# A nanobody against a Corynebacterium ATP-binding protein

The binder covers a helix and a nearby β-strand of a Corynebacterium ATP-binding protein, a surface that mixes glutamates with nonpolar side chains. The target shown may be one domain of that protein.

Target sequence: MASALEIRIGFVDNSRELSFSTGQSAQDVRETVEKALEANQTLVEFTDQKNRVFLVRTEAIAYVEIGAGTNRAVGFAGA

Starting nanobody: QVQLVESGGGLVQPGGSLRLSCAASGSSFRVLGSGWYRQAPGKQRELVAHISRSGSTNYADSVKGRFTISRDNAKNTVYLQMNSLKPEDTAVYYCNEAHIKYYDTDTNVIYISISWGQGTQVTVSS

Modelled complex:
């Protein structure tokens, strides 16, 4: 089963969130966001598990939640 | 829960100088960078200057050579030194700060957030 990580992005003055699952590691997602913010890039690029690309204006971001996705098969709950 | 408070704005004549301060309070895990933006009436907010965690700086073309951004880590304060001020610099100036808020070890959730101040008015007029 491919790994998945849940990402949620909140925006300035907007209660709606952008949410998606990615095959990237938590470290890779964090580094992508950190580099964009450190360099004040205009856009941050995210790629989901279906290889869809989301371009998000850095200035519009209020927060990014990098959630605890797992690489586990469905049956782990049986332990 | 990082709060930013801008100060140092005011009325100044063309050619004058002001220094804006952006004092941060509250806690975060790591600061990534800070910026100054401005918004004149009827215009969109625009970037003025940015300073990264490593100290690299970036400026809007309209302020290069006149404005300098700097950071004092001991005071948790970012400054914007504005020299050779022009009427076109009149705006409300806002600071922001990008930071890692925390890593939640119980859920392995990482929060990265951007905080904004409420703004300080700069008016350049004779």
């Amino acid at each position: 089963m491919a790994s998945a990580l849940e990402i949620r992005i909140g925006f300035v003055d907007n209660s709606r969130e952008l949410s998606f699952s990615t095959g990237q590691s938590a470290q890779d997602v964090r580094e992508t966001v950190e580099k964009a913010l450190e360099a004040n890039q205009t856009l941050v690029e995210f790629t989901d598990q279906k290889n869809r690309v989301f371009l998000v204006r850095t200035e519009a971001i209020a927060y990014v939640e990098i959630g605890a996705g797992t690489n586990r098969a469905v049956g782990f709950a049986g332990a | 829960q990082v709060q930013l408070v801008e100060s140092g704005g005011g009325l100044v004549q063309p050619g004058g100088s002001l220094r804006l301060s952006c004092a941060a309070s509250g806690s975060s895990f790591r600061v990534l960078g800070s910026g100054w933006y401005r918004q004149a009436p009827g215009k969109q907010r625009e970037l003025v200057a940015h300073i990264s965690r490593s100290g690299s700086t970036n400026y809007a073309d309209s302020v290069k050579g006149r404005f300098t951004i700097s950071r004092d880590n001991a005071k948790n304060t970012v400054y914007l030194q504005m020299n050779s001020l022009k009427p076109e610099d009149t705006a409300v100036y806002y600071c922001n700060e990008a930071h890692i808020k925390y890593y939640d070890t119980d859920t392995n959730v990482i929060y990265i957030s951007i905080s904004w101040g409420q703004g300080t008015q700069v008016t350049v007029s004779s």

Nothing here is measured in a laboratory: structures and outcomes alike are computed. Numbering is sequential along each chain, rather than by an antibody scheme. Every trial makes its swaps in the running best, initially the starting nanobody.

## CDR3 and the target strand

Trial 1 combines A98V and Y111I in CDR3, where Ala98 rests on target Leu37 and Tyr111 on target Glu65. Taken as a whole, the variant is predicted to bind far less tightly than the running best. No reliable pose emerges, so crowding by the larger valine is only a possibility.

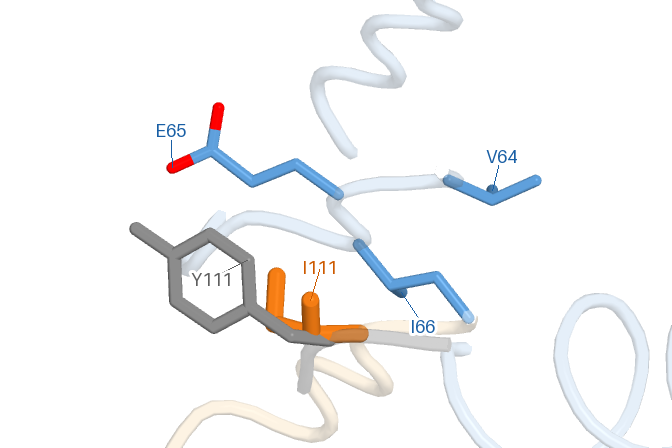
Y111I overlaid on the earlier pose, with the old side chain gray, the new one orange and target Val64, Glu65 and Ile66 blue. Throughout, dashed lines are the polar contacts of just the one model drawn; the text counts only contacts that most of the models share.

Trial 2 makes Y111H and I112V. Tyr111 lies against target Glu65, while Ile112 touches target Val33 and pairs its backbone with Val64. The predicted call is better, and this becomes the running best. His111 now meets target Tyr63, and Val112 contacts target Leu37, Ile61 and Ala62, pairing with the Ala62 backbone. Binder Asn108 also hydrogen-bonds to target Ile66. CDR3 appears to slide two residues along the strand into a better fit, though neither swap can be credited alone.

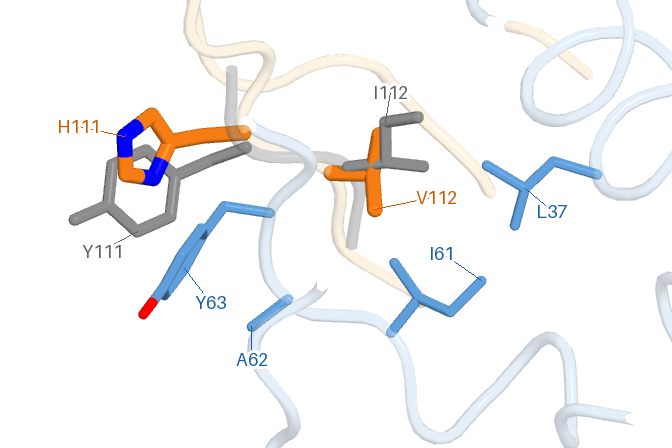
I112V and Y111H near target Leu37, Ile61, Ala62 and Tyr63, with the old binder overlaid on the new pose.

## The helix face and the strand ends

Trial 3 pairs L32Y with T105D. Leu32 in CDR1 covers target Glu34, Leu37 and Glu38, whereas Thr105 has no lasting contact. With these swaps, predicted binding stays about level, and neither is kept. Tyr32 retains the packing and hydrogen-bonds to Glu34, as does binder Tyr102; Asp105 remains unengaged. Binder Arg30 loses its salt bridge to Glu34 and some strand packing goes, so gains and losses may cancel.

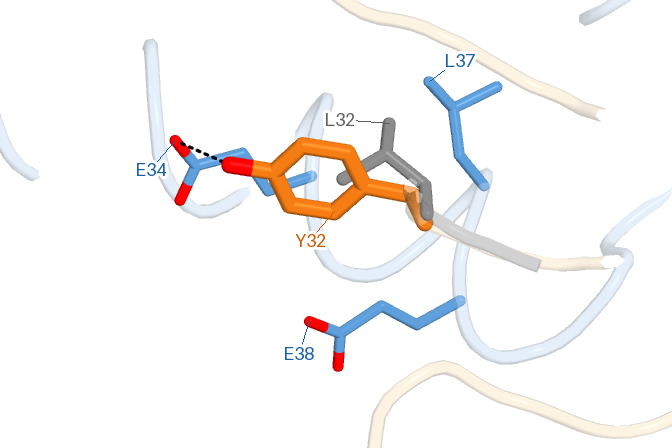
L32Y beside target Glu34, Leu37 and Glu38.

Trial 4 makes L32F at the same helix patch and S54A in CDR2, where Ser54 only grazes target Glu38. The computed verdict is a large loss. The pose shifts, Phe32 loses target Leu37, and binder Asn108 loses its bonds to target Ile66. A ring without tyrosine's hydroxyl may seat poorly between the glutamates, although Ala54, still barely in contact, could contribute.

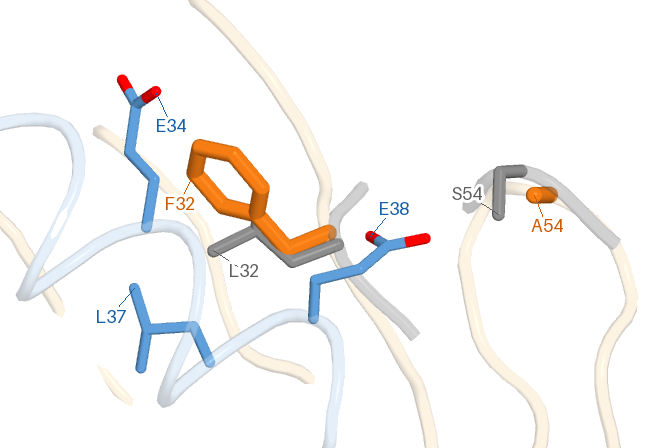
L32F and S54A near target Glu34, Leu37 and Glu38.

Trial 5 introduces N108K and I114R. Asn108 hydrogen-bonds to the backbone of target Ile66, and Ile114 sits on target Leu37 and Glu59. This variant is expected to bind far less tightly. Lys108 loses those bonds, while Arg114 leaves Leu37, keeps Glu59 and bonds to the backbone of target Thr58. Long, charged side chains may loosen both ends of the paired strand.

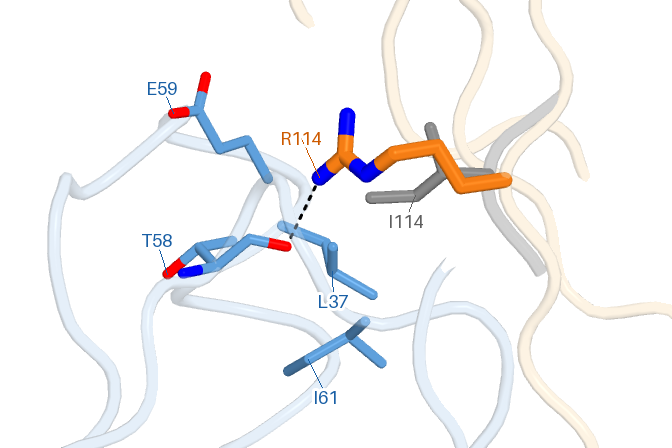
I114R near target Leu37, Thr58, Glu59 and Ile61, with the old binder overlaid on the new pose.

Trial 6 makes R30N and L32D, replacing the binder's salt bridge to target Glu34 and the leucine covering Glu34, Leu37 and Glu38. The predicted call is far worse. No dependable pose is found. Removing a positive charge and adding a negative one plausibly makes CDR1 repel this acidic helix.

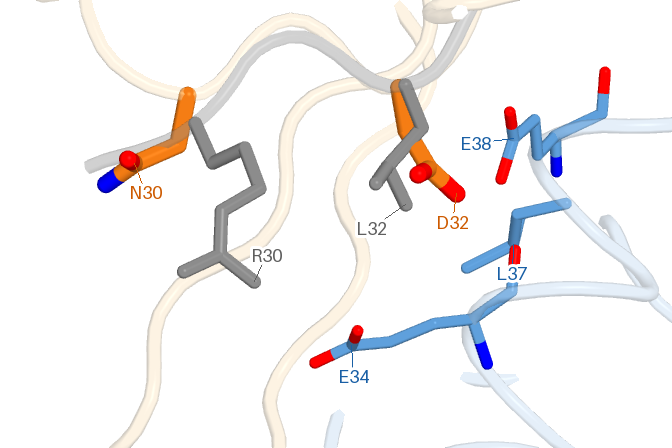
L32D and R30N overlaid on the earlier pose, near target Glu34, Leu37 and Glu38.

Trial 7 combines R53Q and N108T. Arg53 in CDR2 leans on target Glu38, and Asn108 bonds to target Ile66. With this pair, predicted binding goes down. Gln53 scarcely reaches Glu38, while Thr108 packs against Ile66 and keeps the backbone pairing but loses the side-chain hydrogen bond. Either that bond or the positive charge near Glu38 may be missed.

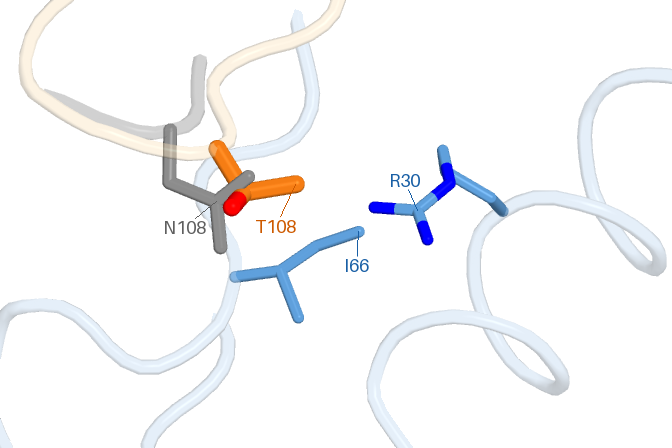
N108T beside target Arg30 and Ile66.

Trial 8 makes Y103W and H111S. Tyr103 brushes target Arg30, and His111 rests on target Tyr63. The computed verdict is a loss. Trp103 packs against that arginine, but Ser111 gives up Tyr63, and the shifted pose brings the Arg30 residues of both chains close together. Binder Ile110 replaces Asn108 opposite target Ile66, suggesting a slip back toward the starting strand alignment.

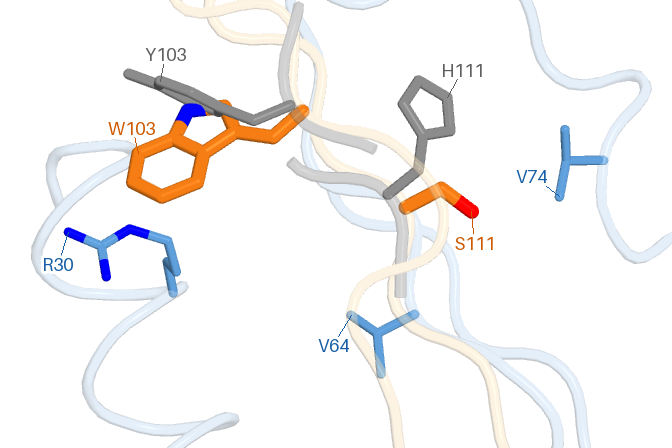
H111S and Y103W near target Arg30, Val64 and Val74, with the old binder overlaid on the new pose.

## The helix and the CDR3 turn

Trial 9 pairs L32Y with T107G. Leu32 covers target Glu34, Leu37 and Glu38, and Thr107 lightly touches target Glu65. The variant is predicted to bind more tightly and becomes the running best. Binder Tyr32 and Tyr102 hydrogen-bond to Glu34, replacing the salt bridge from binder Arg30, and Ile100 gains contact with Leu37. Gly107 barely meets the target, but the backbone of neighboring Asp106 bonds to target Arg30. Since L32Y gives no predicted gain alongside T105D, glycine may help by letting the turn settle, or Asp105 may have masked a benefit.

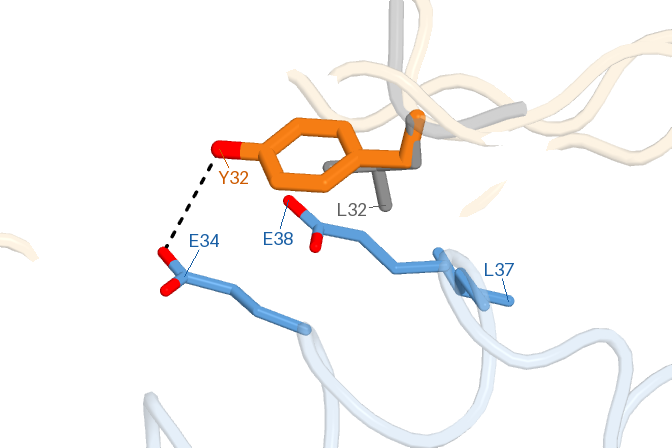
L32Y against target Glu34, Leu37 and Glu38.

Trial 10 makes R53K and G107A. Arg53 now forms a salt bridge with target Glu38, while Gly107 skims target Arg30 and Ile66. The predicted call is worse. Lys53 touches Glu38 without the bridge. Ala107 presses on target Arg30, and binder Asn108 loses its hydrogen bond to that arginine and its packing on Ile66. Even a methyl group may disturb the turn, though the lost bridge could also explain the result.

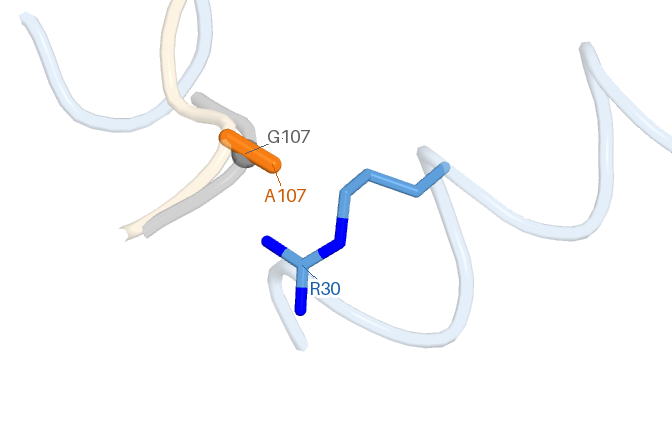
G107A beside target Arg30.

## Both sides of the helix–strand groove

Trial 11 combines R53Q and I110K. Arg53 bridges to target Glu38, while Ile110 lies against target Arg30 and Val64 and pairs with the Val64 backbone. With these swaps, predicted binding falls sharply. No trustworthy pose results. Lysine would probably put a positive charge in a nonpolar slot beside an arginine, and glutamine cannot form the salt bridge.

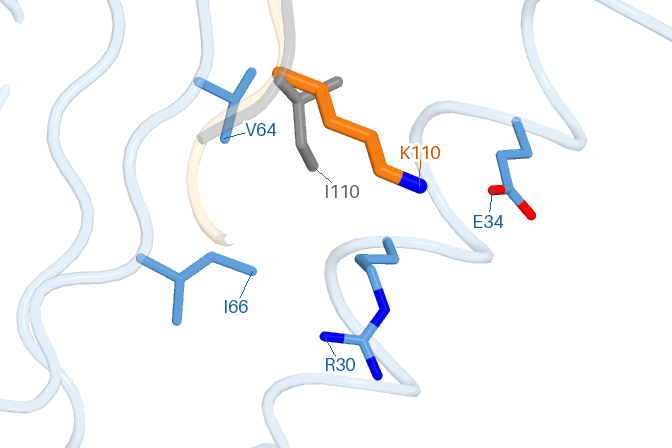
I110K overlaid on the earlier pose, near target Arg30, Glu34, Val64 and Ile66.

Trial 12 makes Y32D and R53I. Tyr32 bonds to target Glu34 and covers Leu37 and Glu38, and Arg53 pairs with Glu38. The computed verdict is a large loss. In a different pose, Asp32 forms a salt bridge with target Arg30 but lies near the like-charged Glu34, while Ile53 has no lasting contact. The more negative binder surface probably suits the helix poorly.

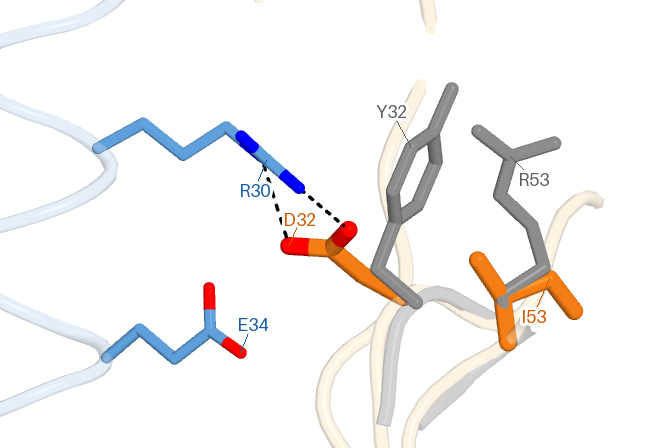
Y32D and R53I near target Arg30 and Glu34, with the old binder overlaid on the new pose.

Trial 13 introduces G33R and I100L. Gly33 grazes target Leu37, and Ile100 rests on target Glu34 and Leu37. The variant is expected to bind far less tightly. Arg33 only brushes target Asn40 and Leu100 keeps both partners, so the contacts do not explain the drop.

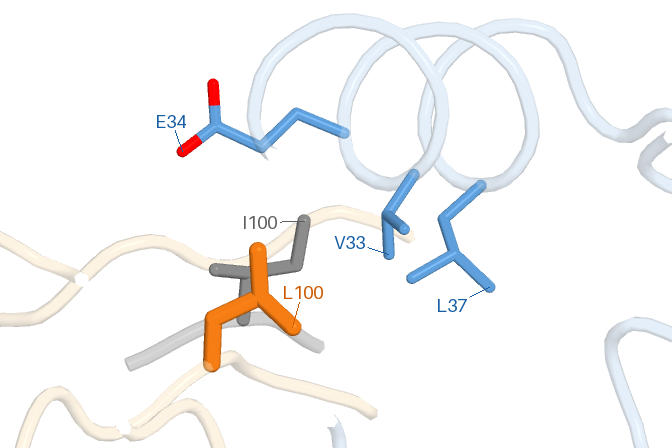
I100L beside target Val33, Glu34 and Leu37.

Trial 14 makes Y32E and I114P. Tyr32 holds target Glu34, Leu37 and Glu38, and Ile114 now touches target Thr58 and Glu59. The predicted call is far worse. No convincing pose forms. Glutamate would face the acidic helix, as aspartate would, and proline may distort the end of the binder's strand.

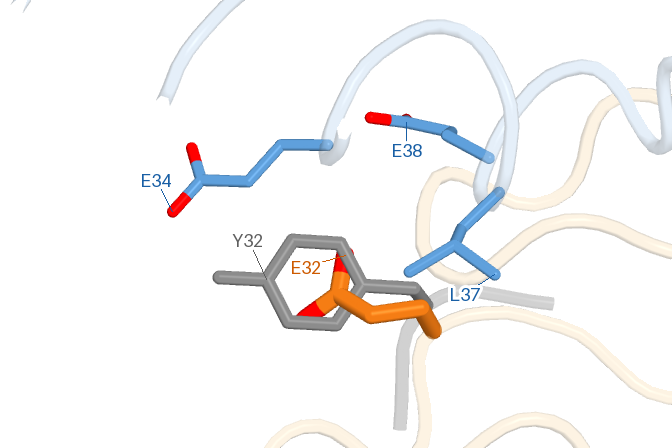
Y32E near target Glu34, Leu37 and Glu38.

Trial 15 combines N108R and I114N. Asn108 bonds to target Arg30 and pairs with Ile66, while Ile114 lies on target Thr58 and Glu59. With this pair, predicted binding drops steeply. Arg108 keeps the pairing but not the bond to Arg30, Asn114 scarcely touches Glu59, and binder Ile110 loses its packing on target Val64. Both a positive charge near target Arg30 and the loss of nonpolar bulk at binder position 114 may be costly.

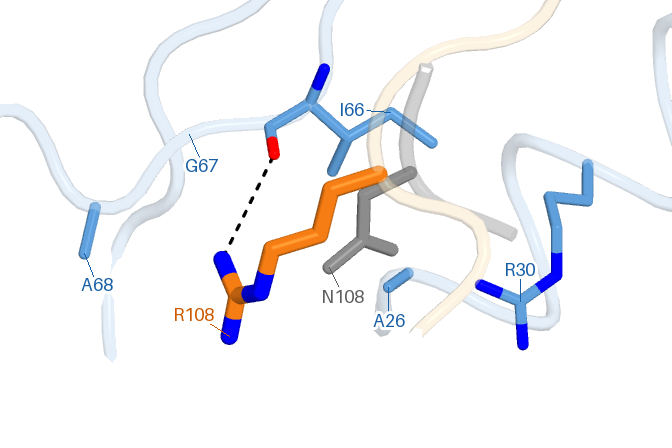
N108R among target Ala26, Arg30, Ile66, Gly67 and Ala68.

Trial 16 makes S52L and R53G. Ser52 just reaches target Glu38, with which Arg53 forms its salt bridge. The computed verdict is a large loss. No reliable pose is found. Glycine removes the charge partner, and leucine may crowd the edge of the interface.

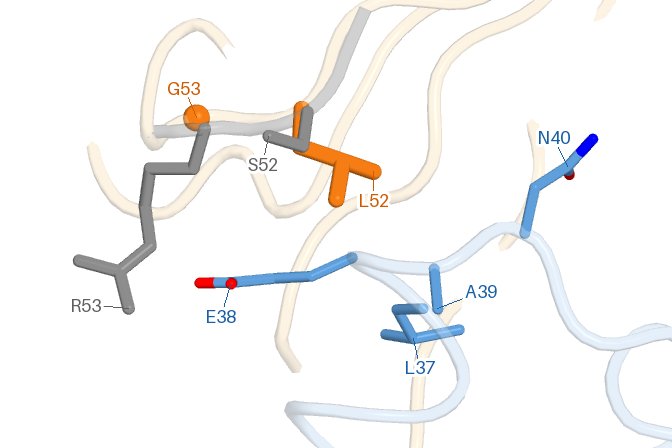
R53G and S52L overlaid on the earlier pose, near target Leu37, Glu38, Ala39 and Asn40.

## The interface as a whole

The best design comes from trial 9 and carries L32Y, T107G, Y111H and I112V. It is predicted to bind far better than the start, with a confidently modelled interface.

Final nanobody: QVQLVESGGGLVQPGGSLRLSCAASGSSFRVYGSGWYRQAPGKQRELVAHISRSGSTNYADSVKGRFTISRDNAKNTVYLQMNSLKPEDTAVYYCNEAHIKYYDTDGNVIHVSISWGQGTQVTVSS

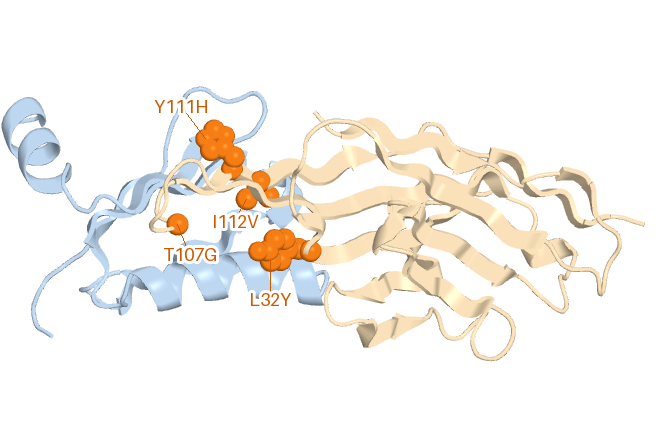
The final complex, with the target pale blue, the binder pale orange and side chains that differ from the start as orange spheres.

The predictions favor a CDR3 strand whose positions 108, 110 and 112 pair with the backbones of target Ile66, Val64 and Ala62. Along it, they favor a small polar Asn108 near target Arg30, aliphatic Ile110, Val112 and Ile114, and the His111 ring against target Tyr63, with a flexible Gly107 in the preceding turn.

On the helix, the favored binder covers target Leu37 with Tyr32, Ala98, Ile100 and Val112, offers Glu34 the hydroxyls of Tyr32 and Tyr102, and meets Glu38 with Arg53. Because swaps come in pairs, each preference is an inference. The predictions argue against acidic residues at binder position 32, positive charges at 108 or 110, replacing Arg53, and polar residues or proline at 114.